Antibody edits against a Halobacteriales DUF2795 protein

The starting design is an antibody Fv that sits against helices and loops of its target, a DUF2795 domain-containing protein from unclassified Halobacteriales.

Starting design: VH: EVQLVQSGAEVKKPGSSVKVSCKASGYNFRRAVDSWVRQAPGQGLEWMGVIFHLFGITNYAQKFQGRVTITADESTSTAYMELSSLRSEDTAVYYCARANFDSMTALHYWGQGTLVTVSS VL: NFMLTQPHSVSESPGKTVTISCTRSSGDIGDGYVQWYQQRPGSAPTTVIYENNKRPSGVPDRFSGSIDSSSNSASLTISGLKTEDEADYYCQSLDEKSASLVFGGGTKLTVL

Target: MRINDTYDAFEQTYSYPVDRETVIETMGDRTVESPHGTNETIAEILTRAETETYETSRDLCDVFAGHLSDQYIGRKFYDDRGDNVGTTPNTRT

Folding the sequences together gives this model.
Amino acid sequence: MRINDTYDAFEQTYSYPVDRETVIETMGDRTVESPHGTNETIAEILTRAETETYETSRDLCDVFAGHLSDQYIGRKFYDDRGDNVGTTPNTRT
Amino acid sequence: EVQLVQSGAEVKKPGSSVKVSCKASGYNFRRAVDSWVRQAPGQGLEWMGVIFHLFGITNYAQKFQGRVTITADESTSTAYMELSSLRSEDTAVYYCARANFDSMTALHYWGQGTLVTVSS
Amino acid sequence: NFMLTQPHSVSESPGKTVTISCTRSSGDIGDGYVQWYQQRPGSAPTTVIYENNKRPSGVPDRFSGSIDSSSNSASLTISGLKTEDEADYYCQSLDEKSASLVFGGGTKLTVL
């Protein structure tokens, strides 16, 4: 599935708040298409983050986008920008 | 159906600034990646910069670094491009053009263009 | 950034096939996706090929795209030429290192 399809699935599948364990159990094995290199699973991407609970679908989408590997073209843009890597203030404690 | 509607034509004096708007509909604004592209009379397409609405991150062509500012207002689904210190060679049609976050390189939707004329 | 070089103009007769080249000056043509845009006079560009060889919905299959690593180039091929194909055509690719979009200089297609 492409990144935008993944965002749709996150928005349509869960009642929020939702924990990472639930997302991994329900769609963690699905692969995210990459234009280059090896596709990664949703579980691989989300487990890179420290965040384990998502208050809104926007929070889940932001954590997911911020932890895509650099083989995803969009990820490369904001990685080169330093600290603005998809992390948000709503991940505080 | 995605629509990008730009602000109207402008006539500017050298040394001034212009701010062009691009109002979007028919697509999720946060998932959009908007580029600004200009075309001088009788010339080719020239990329100026991009905004990634999801993160609010911008990247500018080196030629325009320091003169161009791209901003957005999610509440109105509107992107803006401001070009400062205008010169006569900045006379062009300015386009906003939109890609998806996951492809970012293919500009599938284009605004109608905004003619900016810089003359004394 | 690299440059994308296109011929200034090409011409061909209705019903024939034309190929427009797009040569990348440095790095590999395969490192960025190649898009092709059609622009008629007084109009905004429209996409005819994206991601090297894909067609948007509504673009006829007589438009095709390819890349060639040995010549470091992309090609737009239009078969069964029609008079409405007369337009300017631009290739475009991503400079992955600078995160910049690069356009070719454009090719004027004349249909005789």

Numbering runs sequentially along each chain, and antibody residues are labelled heavy or light. Heavy R31 forms salt bridges with target D8 and E11, heavy R30 with target D62, and heavy E74 with target R58. In CDR-H2, heavy F55 and I57 rest on target Y78, while CDR-H3 meets target R2, I3, N4 and I73. All structures and binding effects here come from computation, not measurement.

Q: What is heavy F55N/M104Y likely to do to binding?

A: Likely diminish it, so the start remains the working design. Heavy F55 covers target A65 and Y78, and heavy M104 in CDR-H3 touches target I73. Losing that nonpolar packing may hurt, but the variant cannot be placed reliably.

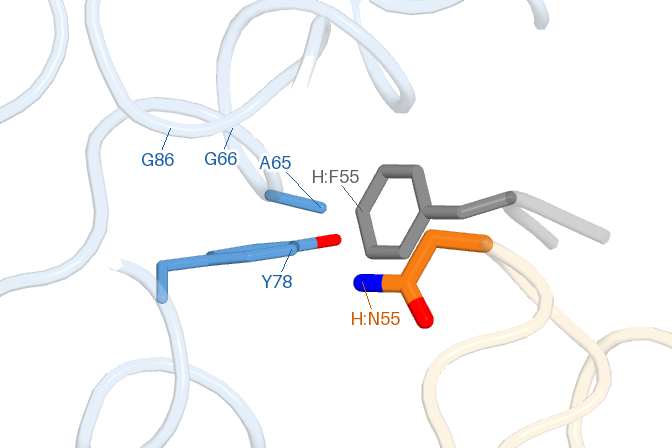
Heavy F55N, with the old side chain gray, the new one orange, and target A65, G66 and Y78 blue. Throughout, dashed lines are the polar contacts of just the one model drawn; the text follows the consensus of the predictions, so the two can differ.

Q: Which way does affinity move with heavy F55L/I57W and light E96L?

A: Upward, by prediction, and all three are kept. The pose shifts, and both heavy positions leave target Y78: heavy L55 lies against target D62 and A65, and heavy W57 against target G66, I73 and R81. In CDR-L3, light 96 goes from grazing target K76 to resting on target H36. Broader packing may help, though no edit can be credited alone.

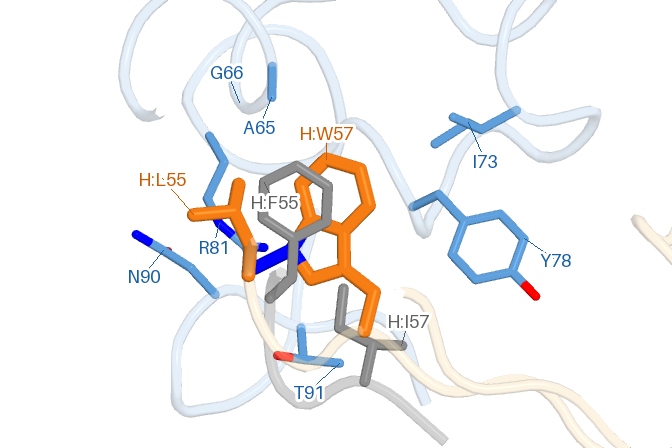
Heavy F55L/I57W near target A65, G66, I73, Y78 and R81.

Q: Heavy L54Q would impair recognition of the target. True?

A: Not true; predicted recognition improves greatly, and the edit stays. Leucine at this CDR-H2 position simply leans on target Y7. Glutamine keeps that contact and hydrogen-bonds to target Y7, D62 and the C61 backbone. Its amide, both donor and acceptor, apparently satisfies polar groups that leucine cannot.

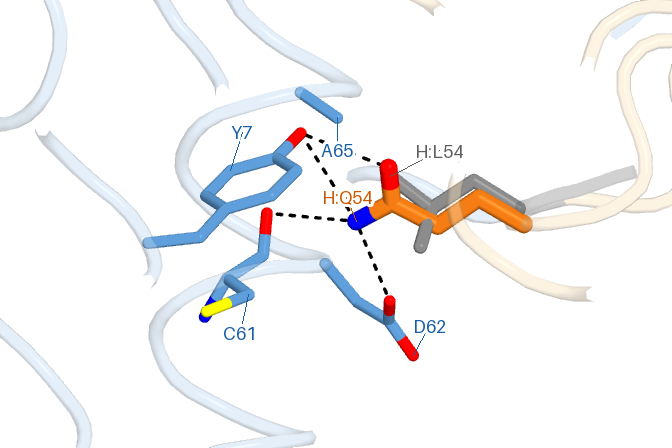
Heavy L54Q among target Y7, C61, D62 and A65.

Q: What are heavy L55K/F101L and light D31Q likely to do to binding?

A: Likely diminish it sharply, so they are dropped. Beforehand, heavy L55 touches target D62 and A65, heavy F101 in CDR-H3 touches target I3, and the light D31 backbone in CDR-L1 hydrogen-bonds to target H36. The variant has no dependable pose to explain the loss.

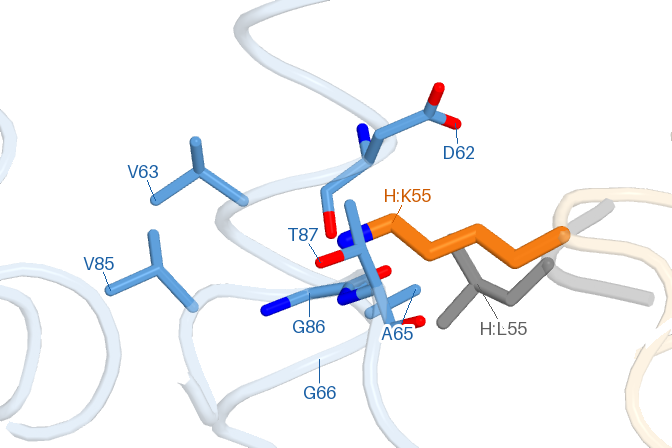
Heavy L55K laid onto the earlier design's pose, near target D62, A65 and G66.

Q: Where does affinity go with heavy I51L/T58P?

A: Downward in the model, and neither CDR-H2 edit is kept. Heavy 51 makes no lasting contact either way, while heavy 58 loses its faint touch on target F77 and T93. Proline may distort the loop: the pose shifts, parting heavy L55 from target D62 and heavy N59 from target K76.

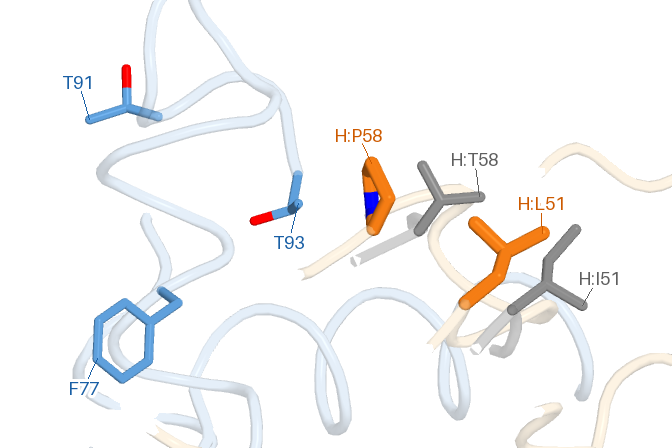
Heavy I51L/T58P with target F77, T91 and T93.

Q: Heavy R30D/R31K/F101I would impair recognition. True?

A: True; the predicted loss is large, and the working design stands. In CDR-H1, heavy 30 switches its salt bridge from target D62 to R58, while heavy 31 keeps target Y7 but loses its bridges to D8 and E11. Heavy I101 touches target Y7 as well as I3. The lost pairing with acidic residues is a plausible cause, but the edits come together and the pose moves.

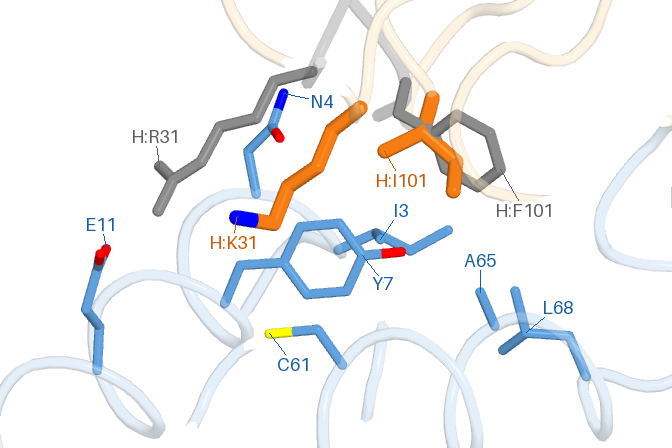
Heavy R31K/F101I near target I3, Y7 and E11.

Q: What are heavy Q54I and light L96I likely to do to binding?

A: Likely weaken it greatly, so both are discarded. Heavy I54 fits against target Y7, C61 and A65 but lacks glutamine's hydrogen bonds, probably the main cost. Light 96 still touches target H36 but loses a backbone hydrogen bond with target R75, which may also matter.

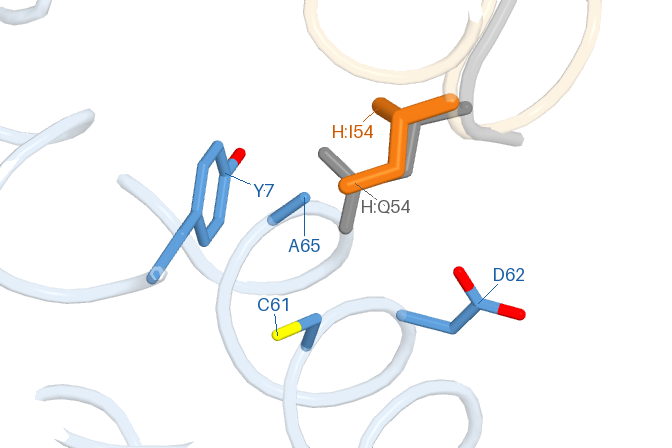
Heavy Q54I among target Y7, C61, D62 and A65.

Q: Which way does affinity move with heavy H53N/F101L?

A: Upward, as computed, and both carry forward. Heavy 53 in CDR-H2 has no stable contact before or after. Heavy L101 keeps target I3 and adds Y7, while a shift in pose moves heavy F52 from target I73 to A65. Leucine may fit better, but this trial cannot separate that from an indirect effect of heavy N53.

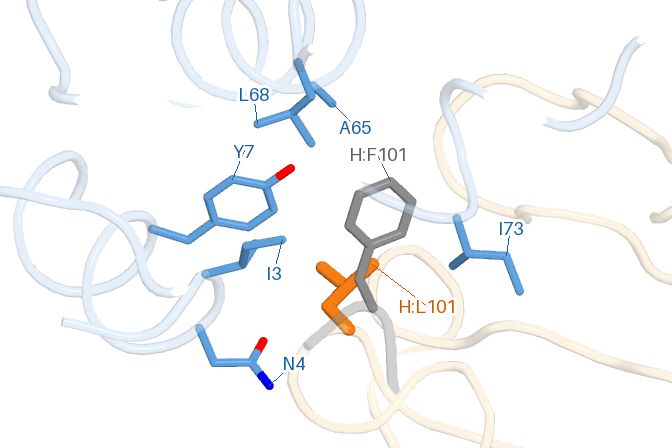
Heavy F101L near target I3, Y7, L68 and I73.

Q: Heavy T105D with light A99G would impair recognition. True?

A: Not true; recognition is expected to improve, and both join the working design. Heavy 105 in CDR-H3 trades contact with target I73 for a hydrogen bond to target H36. Light 99 in CDR-L3, formerly against target K76, now only brushes it and R75. In the shifted pose, heavy N59 hydrogen-bonds to the target K76 backbone, and heavy T58 pairs backbones with target Y78. The benefit may be partly this indirect settling.

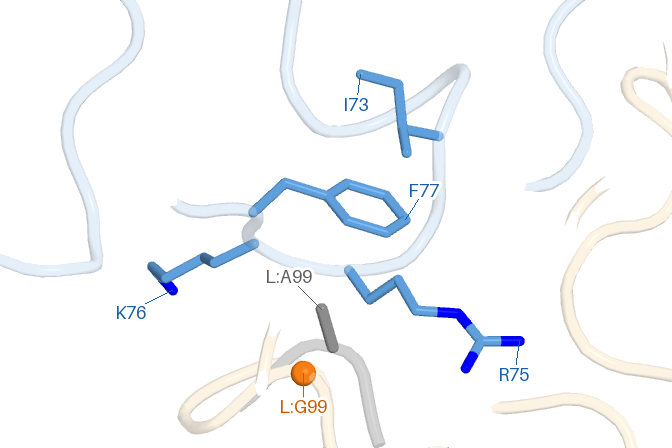
Light A99G near target R75, K76 and F77.

Q: What is heavy L55F/W57V likely to do to binding?

A: Likely diminish it severely, so it is set aside. Heavy F55 keeps leucine's partners and adds target R81. Heavy W57 spans target G66, F77, Y78 and D79, whereas valine reaches only F77 and D80. The hydrogen bonds from heavy T58 and N59 vanish too, suggesting that the broad tryptophan ring steadies this stretch.

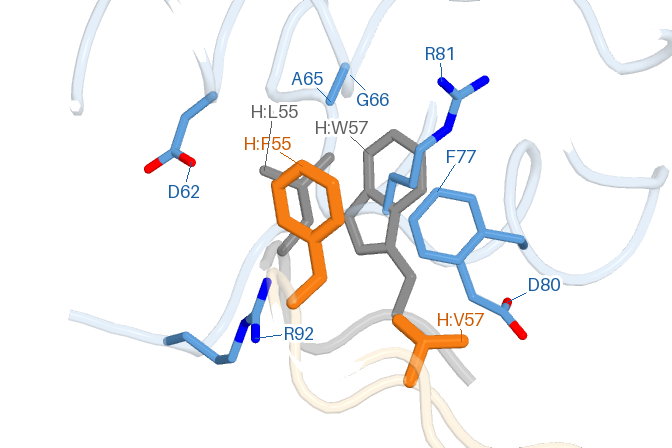
Heavy L55F/W57V near target D62, A65, F77, D80 and R81.

Q: Where does affinity go with heavy L101F and light L101Y?

A: Downward, by prediction, and neither stays. Heavy F101 keeps target I3 but exchanges Y7 for L68 and I73. Light 101 in CDR-L3 has no consistent contact in either form. Heavy F52 and T58 lose contacts, so added bulk at either site may unsettle CDR-H2.

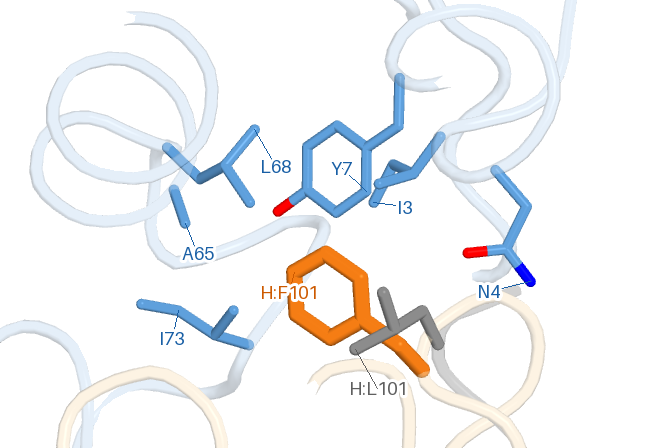
Heavy L101F near target I3, Y7, L68 and I73.

Q: Heavy V50A would impair recognition. True?

A: Not true; modelled recognition stays about level, and the working design keeps valine. This CDR-H2 position swaps target F77 for Y78, while heavy T58 loses its backbone hydrogen bond. The changes may roughly cancel.

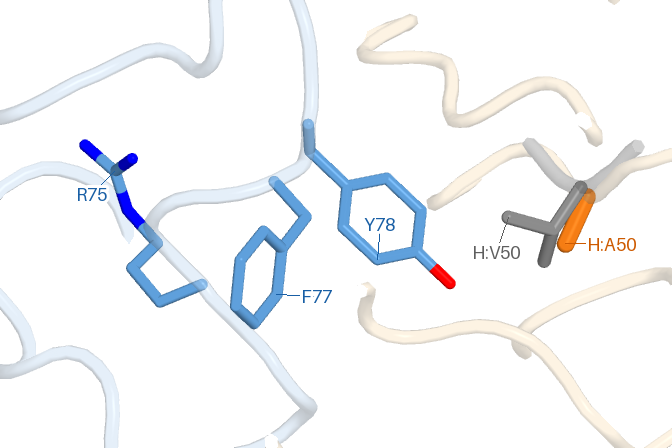
Heavy V50A near target R75, F77 and Y78.

Q: What is heavy R30K likely to do to binding?

A: Likely diminish it, so arginine stays. Arginine lies against target R58 despite their like charges and forms a salt bridge with target D62. Lysine loses both contacts yet remains near target R58, apparently keeping the repulsion without the compensation.

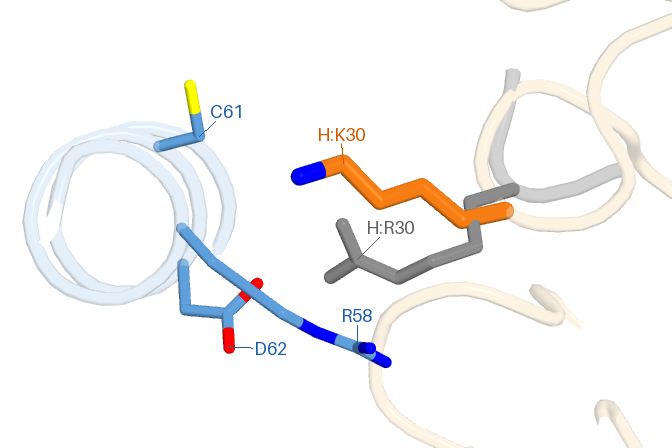
Heavy R30K near target R58, C61 and D62.

Q: Which way does affinity move with heavy Q54L?

A: Steeply downward in the model, so glutamine remains. Leucine touches target Y7 and A65 without hydrogen bonding, and the shifted pose takes heavy V50 and F52 off target F77. This lone reversal supports the idea that the site needs a polar partner as well as packing.

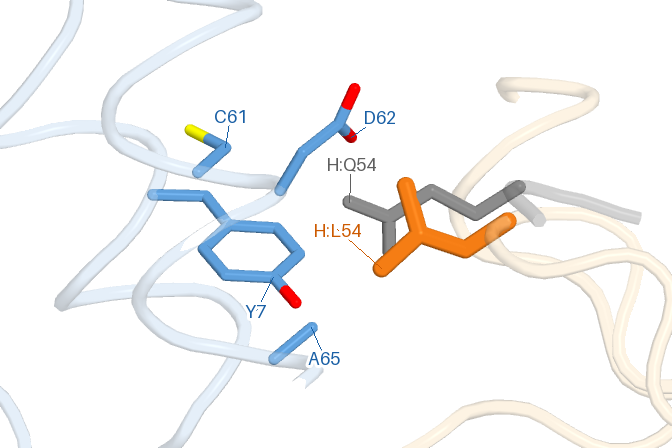
Heavy Q54L among target Y7, C61, D62 and A65.

Q: Heavy R31K/L55F would impair recognition. True?

A: True; predicted recognition falls greatly, and the pair is dropped. Heavy K31 keeps target Y7 and D8 and adds N4, but loses the E11 salt bridge. Heavy F55 adds target G66, which heavy W57 loses as the pose shifts. Lysine's shorter reach or crowding by phenylalanine could be responsible.

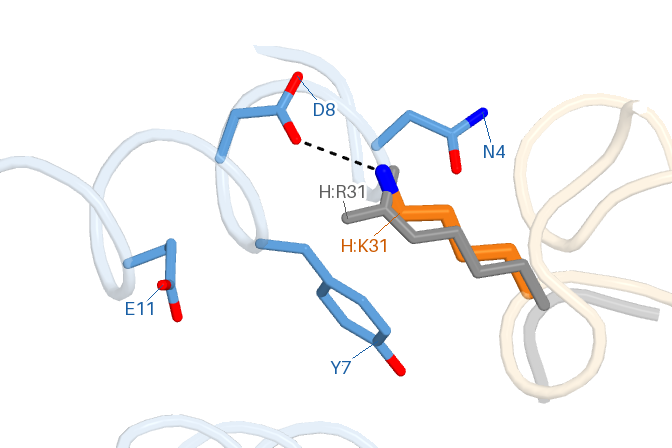
Heavy R31K near target N4, Y7, D8 and E11.

The best design overall carries heavy H53N/L54Q/F55L/I57W/F101L/T105D and light E96L/A99G. It is predicted to bind far better than the start, with a confidently modelled interface.

Final design: VH: EVQLVQSGAEVKKPGSSVKVSCKASGYNFRRAVDSWVRQAPGQGLEWMGVIFNQLGWTNYAQKFQGRVTITADESTSTAYMELSSLRSEDTAVYYCARANLDSMDALHYWGQGTLVTVSS VL: NFMLTQPHSVSESPGKTVTISCTRSSGDIGDGYVQWYQQRPGSAPTTVIYENNKRPSGVPDRFSGSIDSSSNSASLTISGLKTEDEADYYCQSLDLKSGSLVFGGGTKLTVL

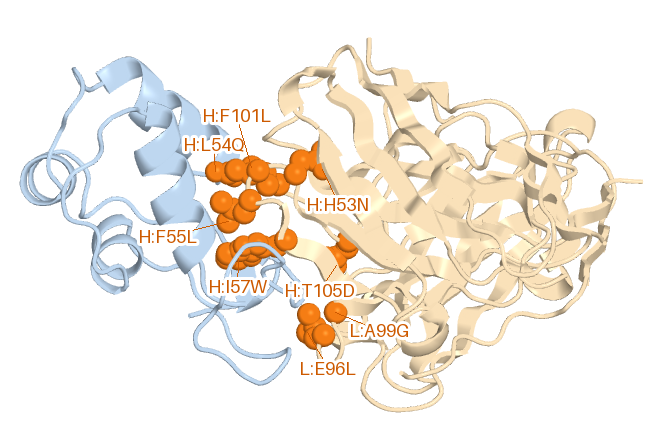
The final complex, with the target pale blue, the binder pale orange, and side chains changed from the start as orange spheres.

The predictions most clearly favor glutamine at heavy 54, hydrogen-bonding to target Y7, C61 and D62, and arginine at heavy 30, pairing with target D62. Combined edits give less direct support to arginine at heavy 31 for target D8 and E11, tryptophan at heavy 57 along the target F77 to D79 loop, and leucines at heavy 55 and 101 against the helices. Similar evidence favors heavy D105 and light L96, both introduced beside target H36, and a small residue at light 99.

The predictions argue against purely nonpolar side chains at heavy 54 and lysine at heavy 30. More tentatively, they disfavor lysine at heavy 31, phenylalanine at heavy 55 or 101, a small side chain at heavy 57, and proline at heavy 58.